The target is the ribosomal silencing factor RsfS from a Pseudomonadales bacterium: MNSTQLSQLAVHALEEMKGQDIVCLNVQELTQITDYMVIVTGTSTTHLRSLAEELTRQVKEAGQAILGDEGRDSAEWILVDLGGVVVHIMLARTRALYSLEDLWNFGSKPGEVPVPPAVKDED

The starting design is a 68-residue minibinder: QKLSYPEKHQYGFTIDVYEKVKDQYSNEELIEKFEKIFKNPFQKEFLKFLKKYIKNGNKDEVLKYIKQ

The site is a largely hydrophobic surface. The target contributes Trp77 and Leu79 from a strand, Leu97, Leu100, Leu103 and Phe106 from helical stretches, and loop residues including Thr31, Ile33 and Tyr98. The binder lays its first helix across this surface, with its second and third helices alongside.

Every structure and binding outcome here is a computer prediction, and none is a laboratory measurement. Each mutant changes the binder and is compared with the working design, the best one so far.

## Mutant 1: K33F

Problem: Lys33, in the binder's second helix, rests against target Phe106. Does K33F outperform the starting design?

Solution: No, they are predicted to bind alike, so Lys33 stays. Phenylalanine keeps Phe106 and reaches target Pro114, but binder Phe34 and Ile37 lose Phe106, which may cancel any benefit.

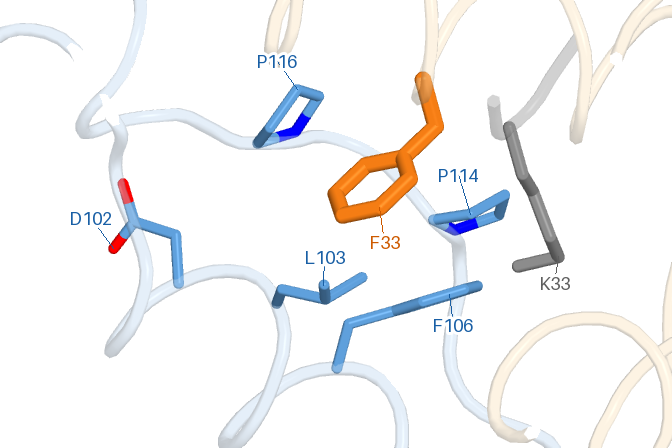
K33F near target Leu103, Phe106 and Pro114, with the old side chain gray, the new one orange and target residues blue. The close-ups each come from a single predicted structure, whose polar contacts are dashed; only those that persist from model to model count as bonds in the text.

## Mutant 2: Q10F/Q43N

Problem: First-helix Gln10 touches target Trp77 and Leu100 and hydrogen-bonds to the Tyr98 backbone. Third-helix Gln43 touches target Tyr98. How should Q10F/Q43N compare?

Solution: Binding is likely much improved, and this becomes the working design. Phe10 gives up the hydrogen bond but contacts target Trp77, Tyr98, Ser99, Leu100 and Leu103. Asn43 keeps Tyr98 and hydrogen-bonds to the target's Leu97 backbone. An aromatic ring plausibly suits this greasy pocket better than an amide, though either change could contribute.

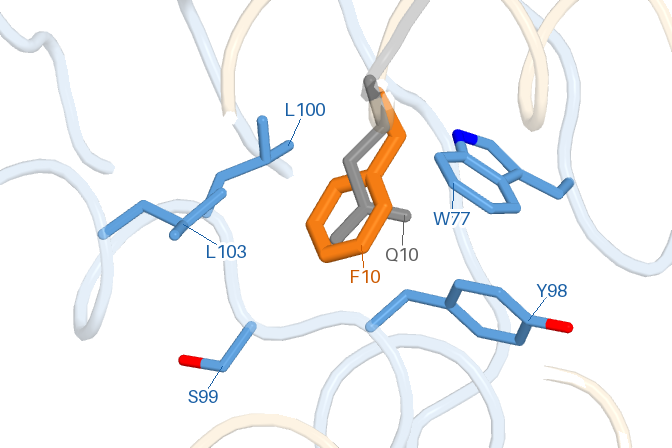
Q10F among target Trp77, Tyr98, Ser99, Leu100 and Leu103.

## Mutant 3: F10Q/G12K/N43S

Problem: Binder Phe10 fills that pocket, nearby Gly12 has no lasting target contact, and Asn43 bonds to target Leu97. Is F10Q/G12K/N43S a gain or a loss?

Solution: Seemingly a loss in predicted binding. Gln10 misses target Ser99 and Leu103, Ser43 lacks the hydrogen bond, and Lys12 only grazes target Ile33. Undoing the previous mutant's new contacts probably accounts for the drop.

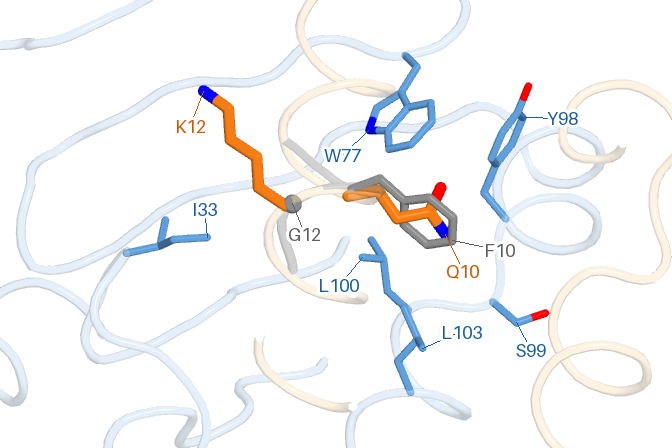
F10Q and G12K with target Ile33, Trp77, Tyr98 and Leu103.

## Mutant 4: F10A/F13K

Problem: One turn along from binder Phe10, Phe13 touches target Val27, Leu30, Thr31, Met37, Leu100 and Leu103. Does F10A/F13K help or hurt?

Solution: It hurts predicted binding badly, and the binder can no longer be placed reliably. Removing two rings and putting a charge against hydrophobic surface probably dismantles the interface's core.

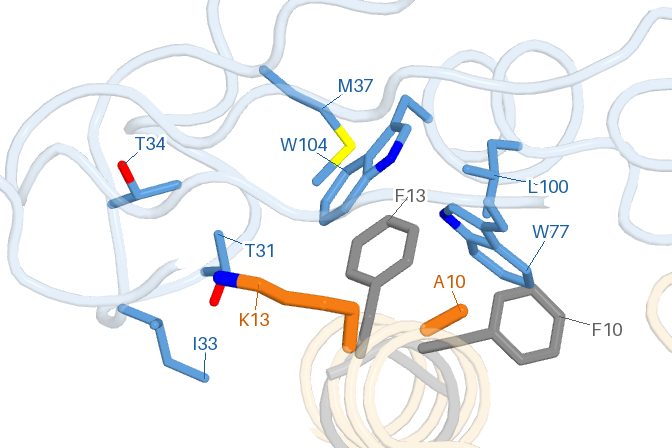
F10A and F13K near target Thr31, Met37, Trp77 and Leu100.

## Mutant 5: G12Q/N40S/F42E

Problem: Binder Gly12 makes no contact, loop residue Asn40 touches target Leu97, and third-helix Phe42 brushes target Tyr98. Does G12Q/N40S/F42E outperform the working design?

Solution: Yes, it is predicted to bind better, and all three changes carry forward. Gln12 meets target Ile33, while Ser40 and Glu42 skim target Leu97. Replacing glycine may steady the helix, and glutamate may suit the interface's edge, but their effects cannot be separated.

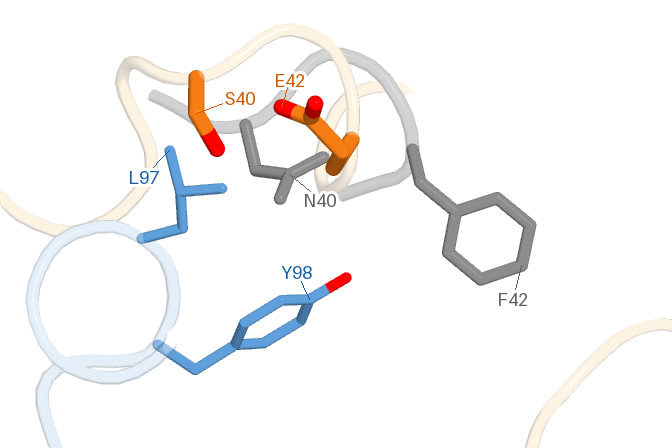
N40S and F42E beside target Leu97 and Tyr98.

## Mutant 6: Q24N

Problem: Gln24 ends the binder's first helix, clear of the target. What is expected of Q24N?

Solution: Binding is likely comparable, so Gln24 stays. The shorter amide makes no contact either.

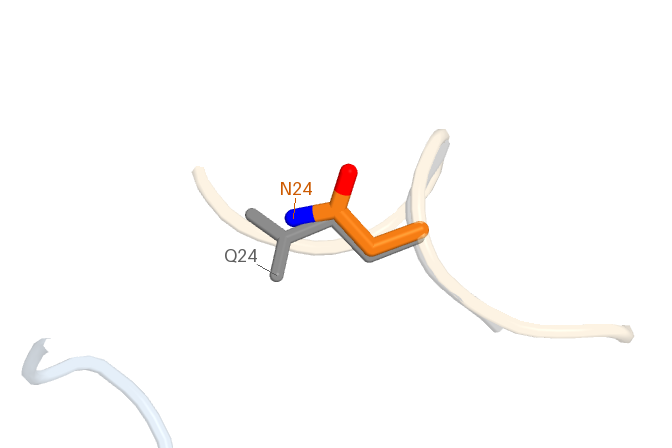
Q24N, with no target residue close enough to draw.

## Mutant 7: D60E

Problem: Asp60 sits in the binder's fourth helix, off the interface. Is D60E a gain or a loss?

Solution: Seemingly a wash for predicted binding, and Asp60 stays. Glutamate keeps the charge and remains out of reach.

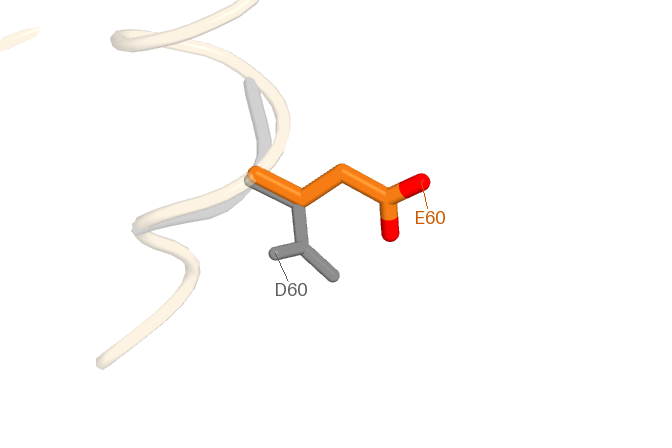
D60E, with no target residue nearby.

## Mutant 8: K8R/K33Q

Problem: First-helix Lys8 does not engage the target, while binder Lys33 meets target Phe106. Does K8R/K33Q help or hurt?

Solution: It hurts predicted binding severely. Arg8 makes no contact and Gln33 still touches Phe106, but binder His9 and Gln12 lose target Ile33, and Phe10 loses target Ser99. The first helix may have shifted.

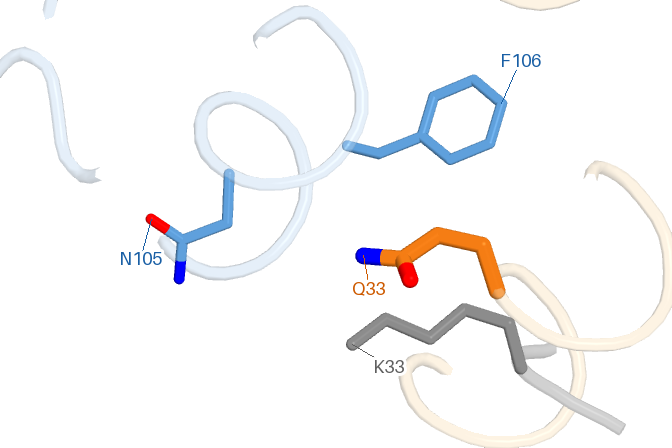
K33Q beside target Asn105 and Phe106.

## Mutant 9: F10W/F34Y

Problem: Binder Phe10 occupies the pocket by target Trp77, and second-helix Phe34 touches target Phe106. Does F10W/F34Y outperform the working design?

Solution: No, it is predicted to underperform by a wide margin. Both keep their partners, and Trp10 even hydrogen-bonds to the target's Tyr98 backbone, though binder Phe13 loses target Leu100. The larger ring may crowd the pocket, or tyrosine's hydroxyl may be poorly accommodated.

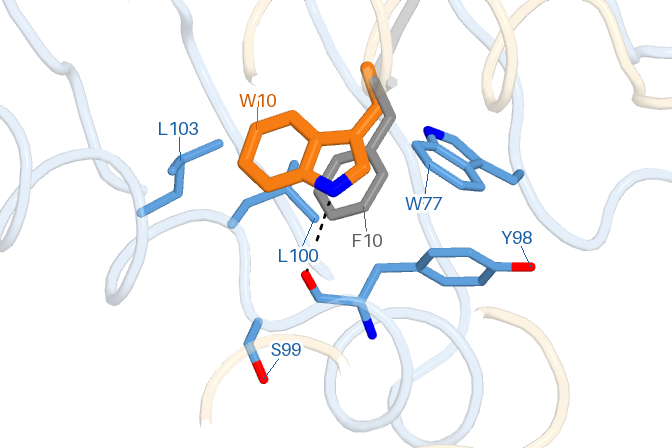
F10W among target Trp77, Tyr98, Ser99, Leu100 and Leu103.

## Mutant 10: K33Q

Problem: Binder Lys33 lies against target Phe106. What is expected of K33Q alone?

Solution: Binding is likely much impaired, so this change suffices to explain mutant 8. Gln33 retains Phe106, and the same first-helix contacts vanish. Since phenylalanine was tolerated earlier, charge is probably not the whole story. Lysine's long chain and an aromatic ring may both cover Phe106 better than glutamine does.

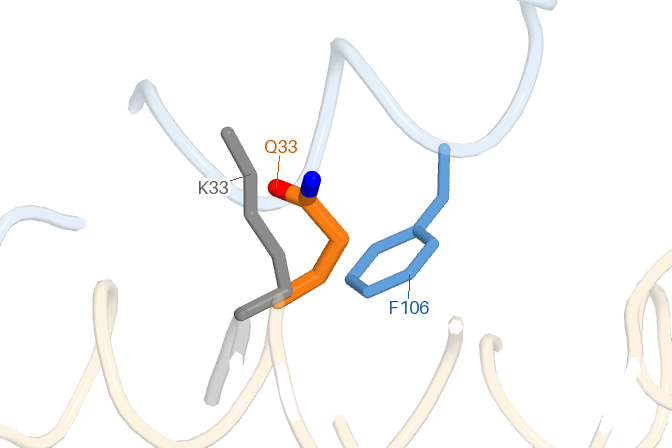
K33Q against target Phe106.

## Mutant 11: K22R

Problem: Lys22, late in the binder's first helix, has no target partner. Is K22R a gain or a loss?

Solution: Seemingly neither in the prediction, so Lys22 stays. Arginine preserves the charge and finds no partner either.

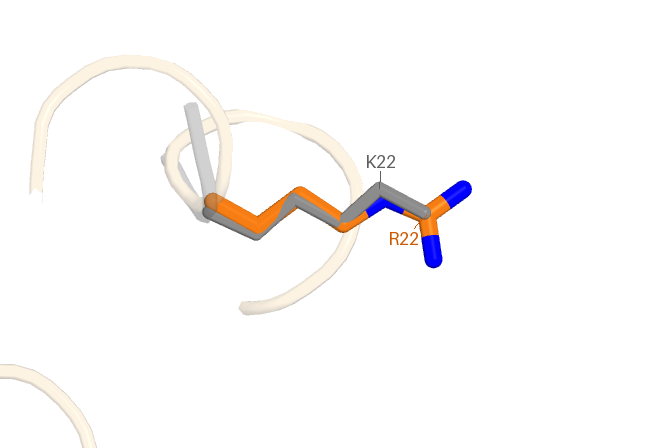
K22R, with no target residue in range.

## Mutant 12: E7V/I37W

Problem: First-helix Glu7 touches target Trp77 and hydrogen-bonds to Tyr98. Second-helix Ile37 touches target Asp102, Leu103 and Phe106. Does E7V/I37W help or hurt?

Solution: It hurts predicted binding greatly. Val7 cannot make the hydrogen bond. Trp37 adds one to the target's Ser99 backbone, but binder Phe10 loses target Ser99 and Leu103. Tryptophan's bulk may push Phe10 aside, though the lost bond could matter too.

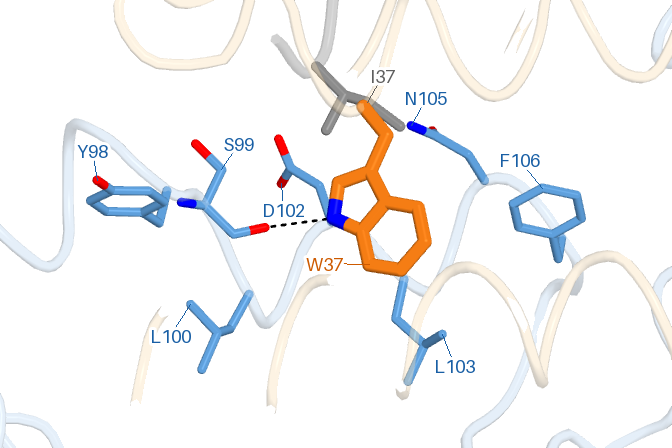
I37W near target Ser99, Asp102, Leu103 and Phe106.

## Mutant 13: Y11R

Problem: First-helix Tyr11 only brushes target Tyr98. Does Y11R outperform the working design?

Solution: No, its predicted binding is far worse. Arg11 makes no lasting contact, and binder Phe10 loses target Ser99. Such small differences hardly explain the drop, so perhaps tyrosine supports the binder's own fold.

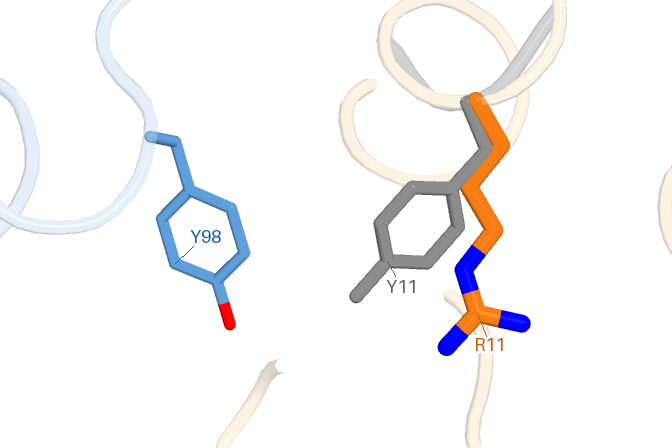
Y11R near target Tyr98.

## Mutant 14: Q12I/S40E

Problem: Binder Gln12 touches target Ile33, and Ser40 skims target Leu97. How should Q12I/S40E compare?

Solution: Binding is likely comparable, and neither change is kept. Ile12 still meets Ile33, and Glu40 leans more fully on Leu97. Both positions seem peripheral enough to accept different chemistry.

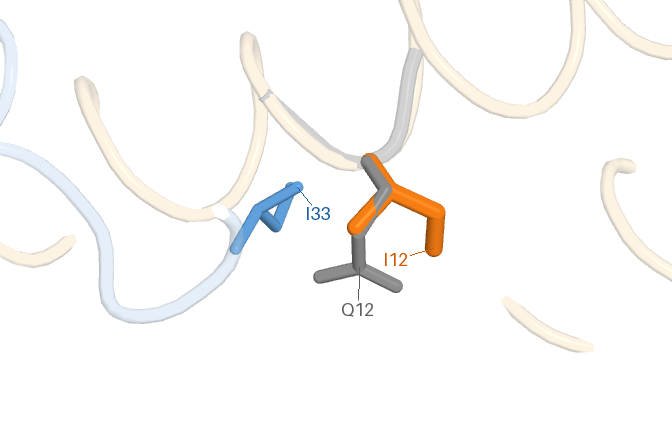
Q12I beside target Ile33.

## Mutant 15: F38L

Problem: Phe38, in the loop after the binder's second helix, touches target Leu103. Is F38L a gain or a loss?

Solution: Seemingly a gain in predicted binding, and this becomes the working design. Leu38 leaves the target, while binder Val17 picks up Leu103. A smaller hydrophobic residue may let its neighbors settle better, although the Val17 contact also appears in poorer mutants and cannot be the whole explanation.

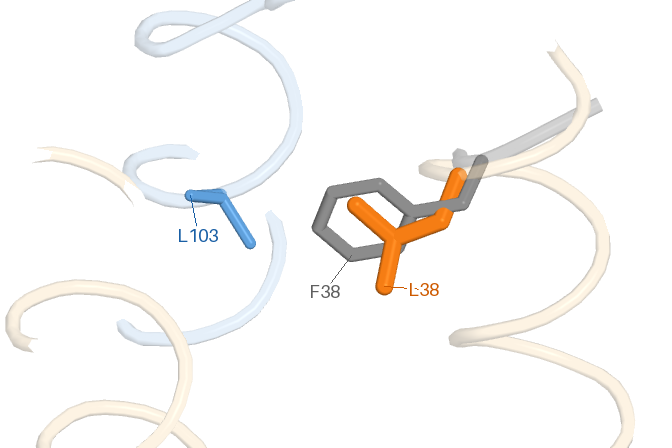
F38L near target Leu103.

## Mutant 16: P6V/E7F/K20R

Problem: In the binder's first helix, Pro6 touches target Trp77 and Leu79, Glu7 hydrogen-bonds to target Tyr98, and Lys20 grazes target Glu29. Does P6V/E7F/K20R help or hurt?

Solution: It hurts predicted binding. Arg20 forms a salt bridge with Glu29, but Val6 loses Leu79, Phe7 loses the hydrogen bond, and binder Asn43 releases target Leu97. These losses probably outweigh an exposed charge pair.

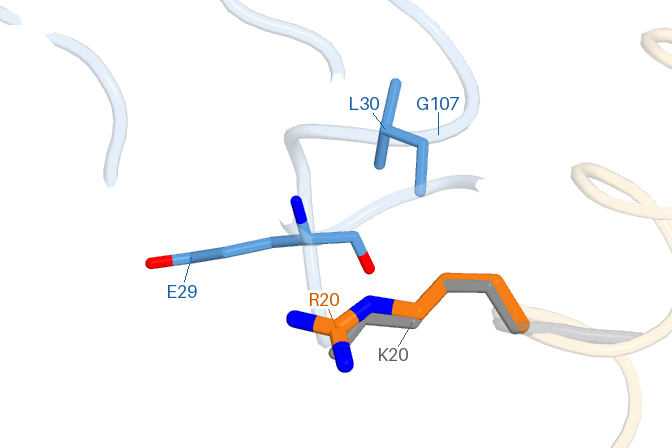
K20R with target Glu29, Leu30 and Gly107.

## Mutant 17: T14Y/V21L/K33L

Problem: First-helix Thr14 touches target Leu103, while binder Val21 and Lys33 flank target Phe106. Does T14Y/V21L/K33L outperform the working design?

Solution: No, it is predicted to fall far short. Tyr14 hydrogen-bonds to the target's Ser99 backbone, Leu21 leaves Phe106 for target Pro114, and Leu33 adds target Pro116 and Pro117. Binder Phe10 loses target Ser99 and Leu103, suggesting that the combination disturbs the central packing.

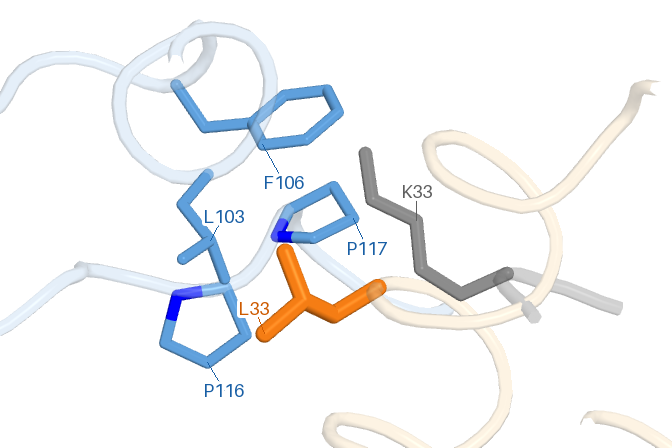
K33L with target Leu103, Phe106, Pro116 and Pro117.

## Mutant 18: S40Y

Problem: Ser40, in a binder loop, touches target Leu97. What is expected of S40Y?

Solution: Binding is likely comparable, so Ser40 stays. Tyrosine meets the same partner, and its extra bulk presumably faces solvent.

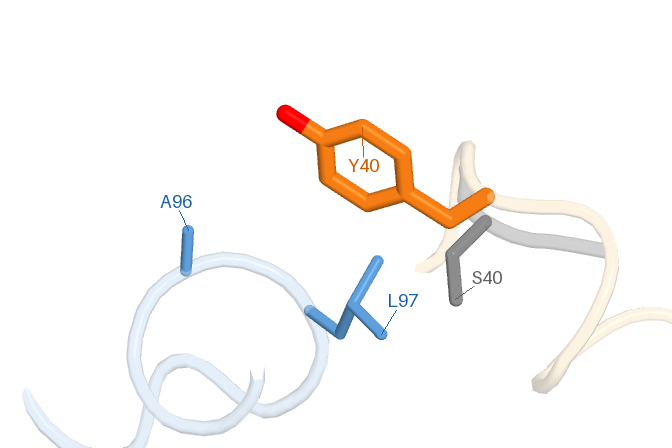
S40Y beside target Ala96 and Leu97.

## Mutant 19: H9V/Q12D

Problem: First-helix His9 touches target Ile33, Leu79 and Val86, and Gln12 also meets Ile33. Is H9V/Q12D a gain or a loss?

Solution: Seemingly a wash for predicted binding, and neither change is kept. Val9 retains only Leu79, and Asp12 just grazes Ile33, suggesting that the lost contacts contribute little.

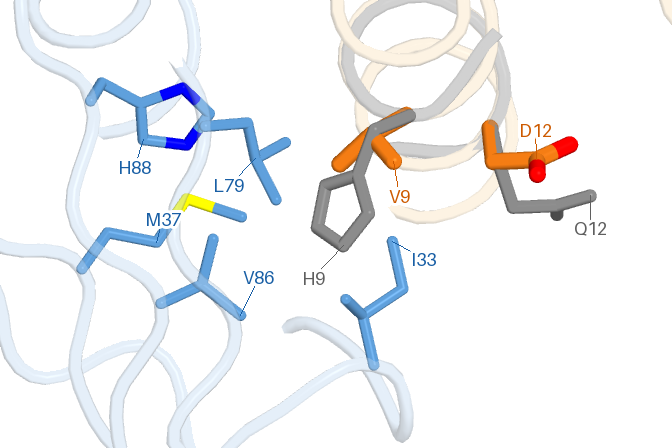
H9V and Q12D near target Ile33, Leu79 and Val86.

## The final design

The best design is mutant 15, which carries Q10F/G12Q/F38L/N40S/F42E/Q43N and is predicted to bind far better than the start, with a confidently modelled interface.

Its sequence is: QKLSYPEKHFYQFTIDVYEKVKDQYSNEELIEKFEKILKSPENKEFLKFLKKYIKNGNKDEVLKYIKQ

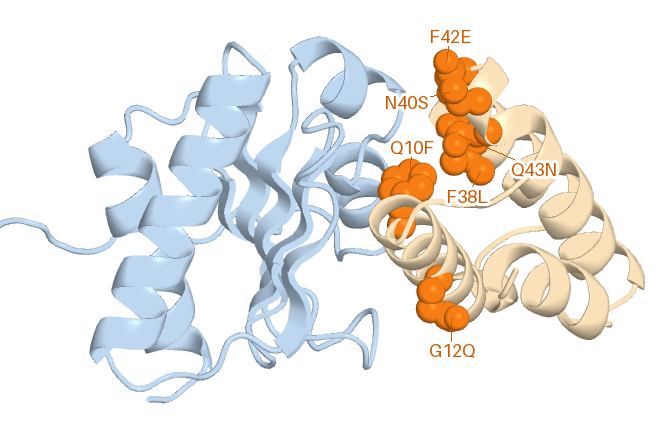
The final complex, with the target pale blue, the binder pale orange and the changed side chains as orange spheres.

## What this target wants

The predictions favor a hydrophobic core built on two binder phenylalanines: Phe10 between target Trp77, Tyr98 and Leu103, and Phe13 against target Val27, Leu30, Met37 and Leu100. Around it, the best design hydrogen-bonds binder Glu7 to target Tyr98, Asp16 to target Thr31, and Asn43 to the target's Leu97 backbone. Binder Val21, Tyr25, Leu30, Lys33, Phe34 and Ile37 surround target Phe106.

Single changes favor leucine over phenylalanine at binder position 38, tyrosine over arginine at 11, and lysine or phenylalanine over glutamine at 33. Binder positions 9, 12 and 40 appear forgiving, as do conservative swaps at 22, 24 and 60.

The predictions argue against stripping out the core rings or adding bulk at binder positions 10, 14 and 37, although those changes were only tried in combination. Several mutants gain a hydrogen bond or salt bridge and are still predicted to bind worse, so preserving the fit of the core appears to matter more than adding contacts.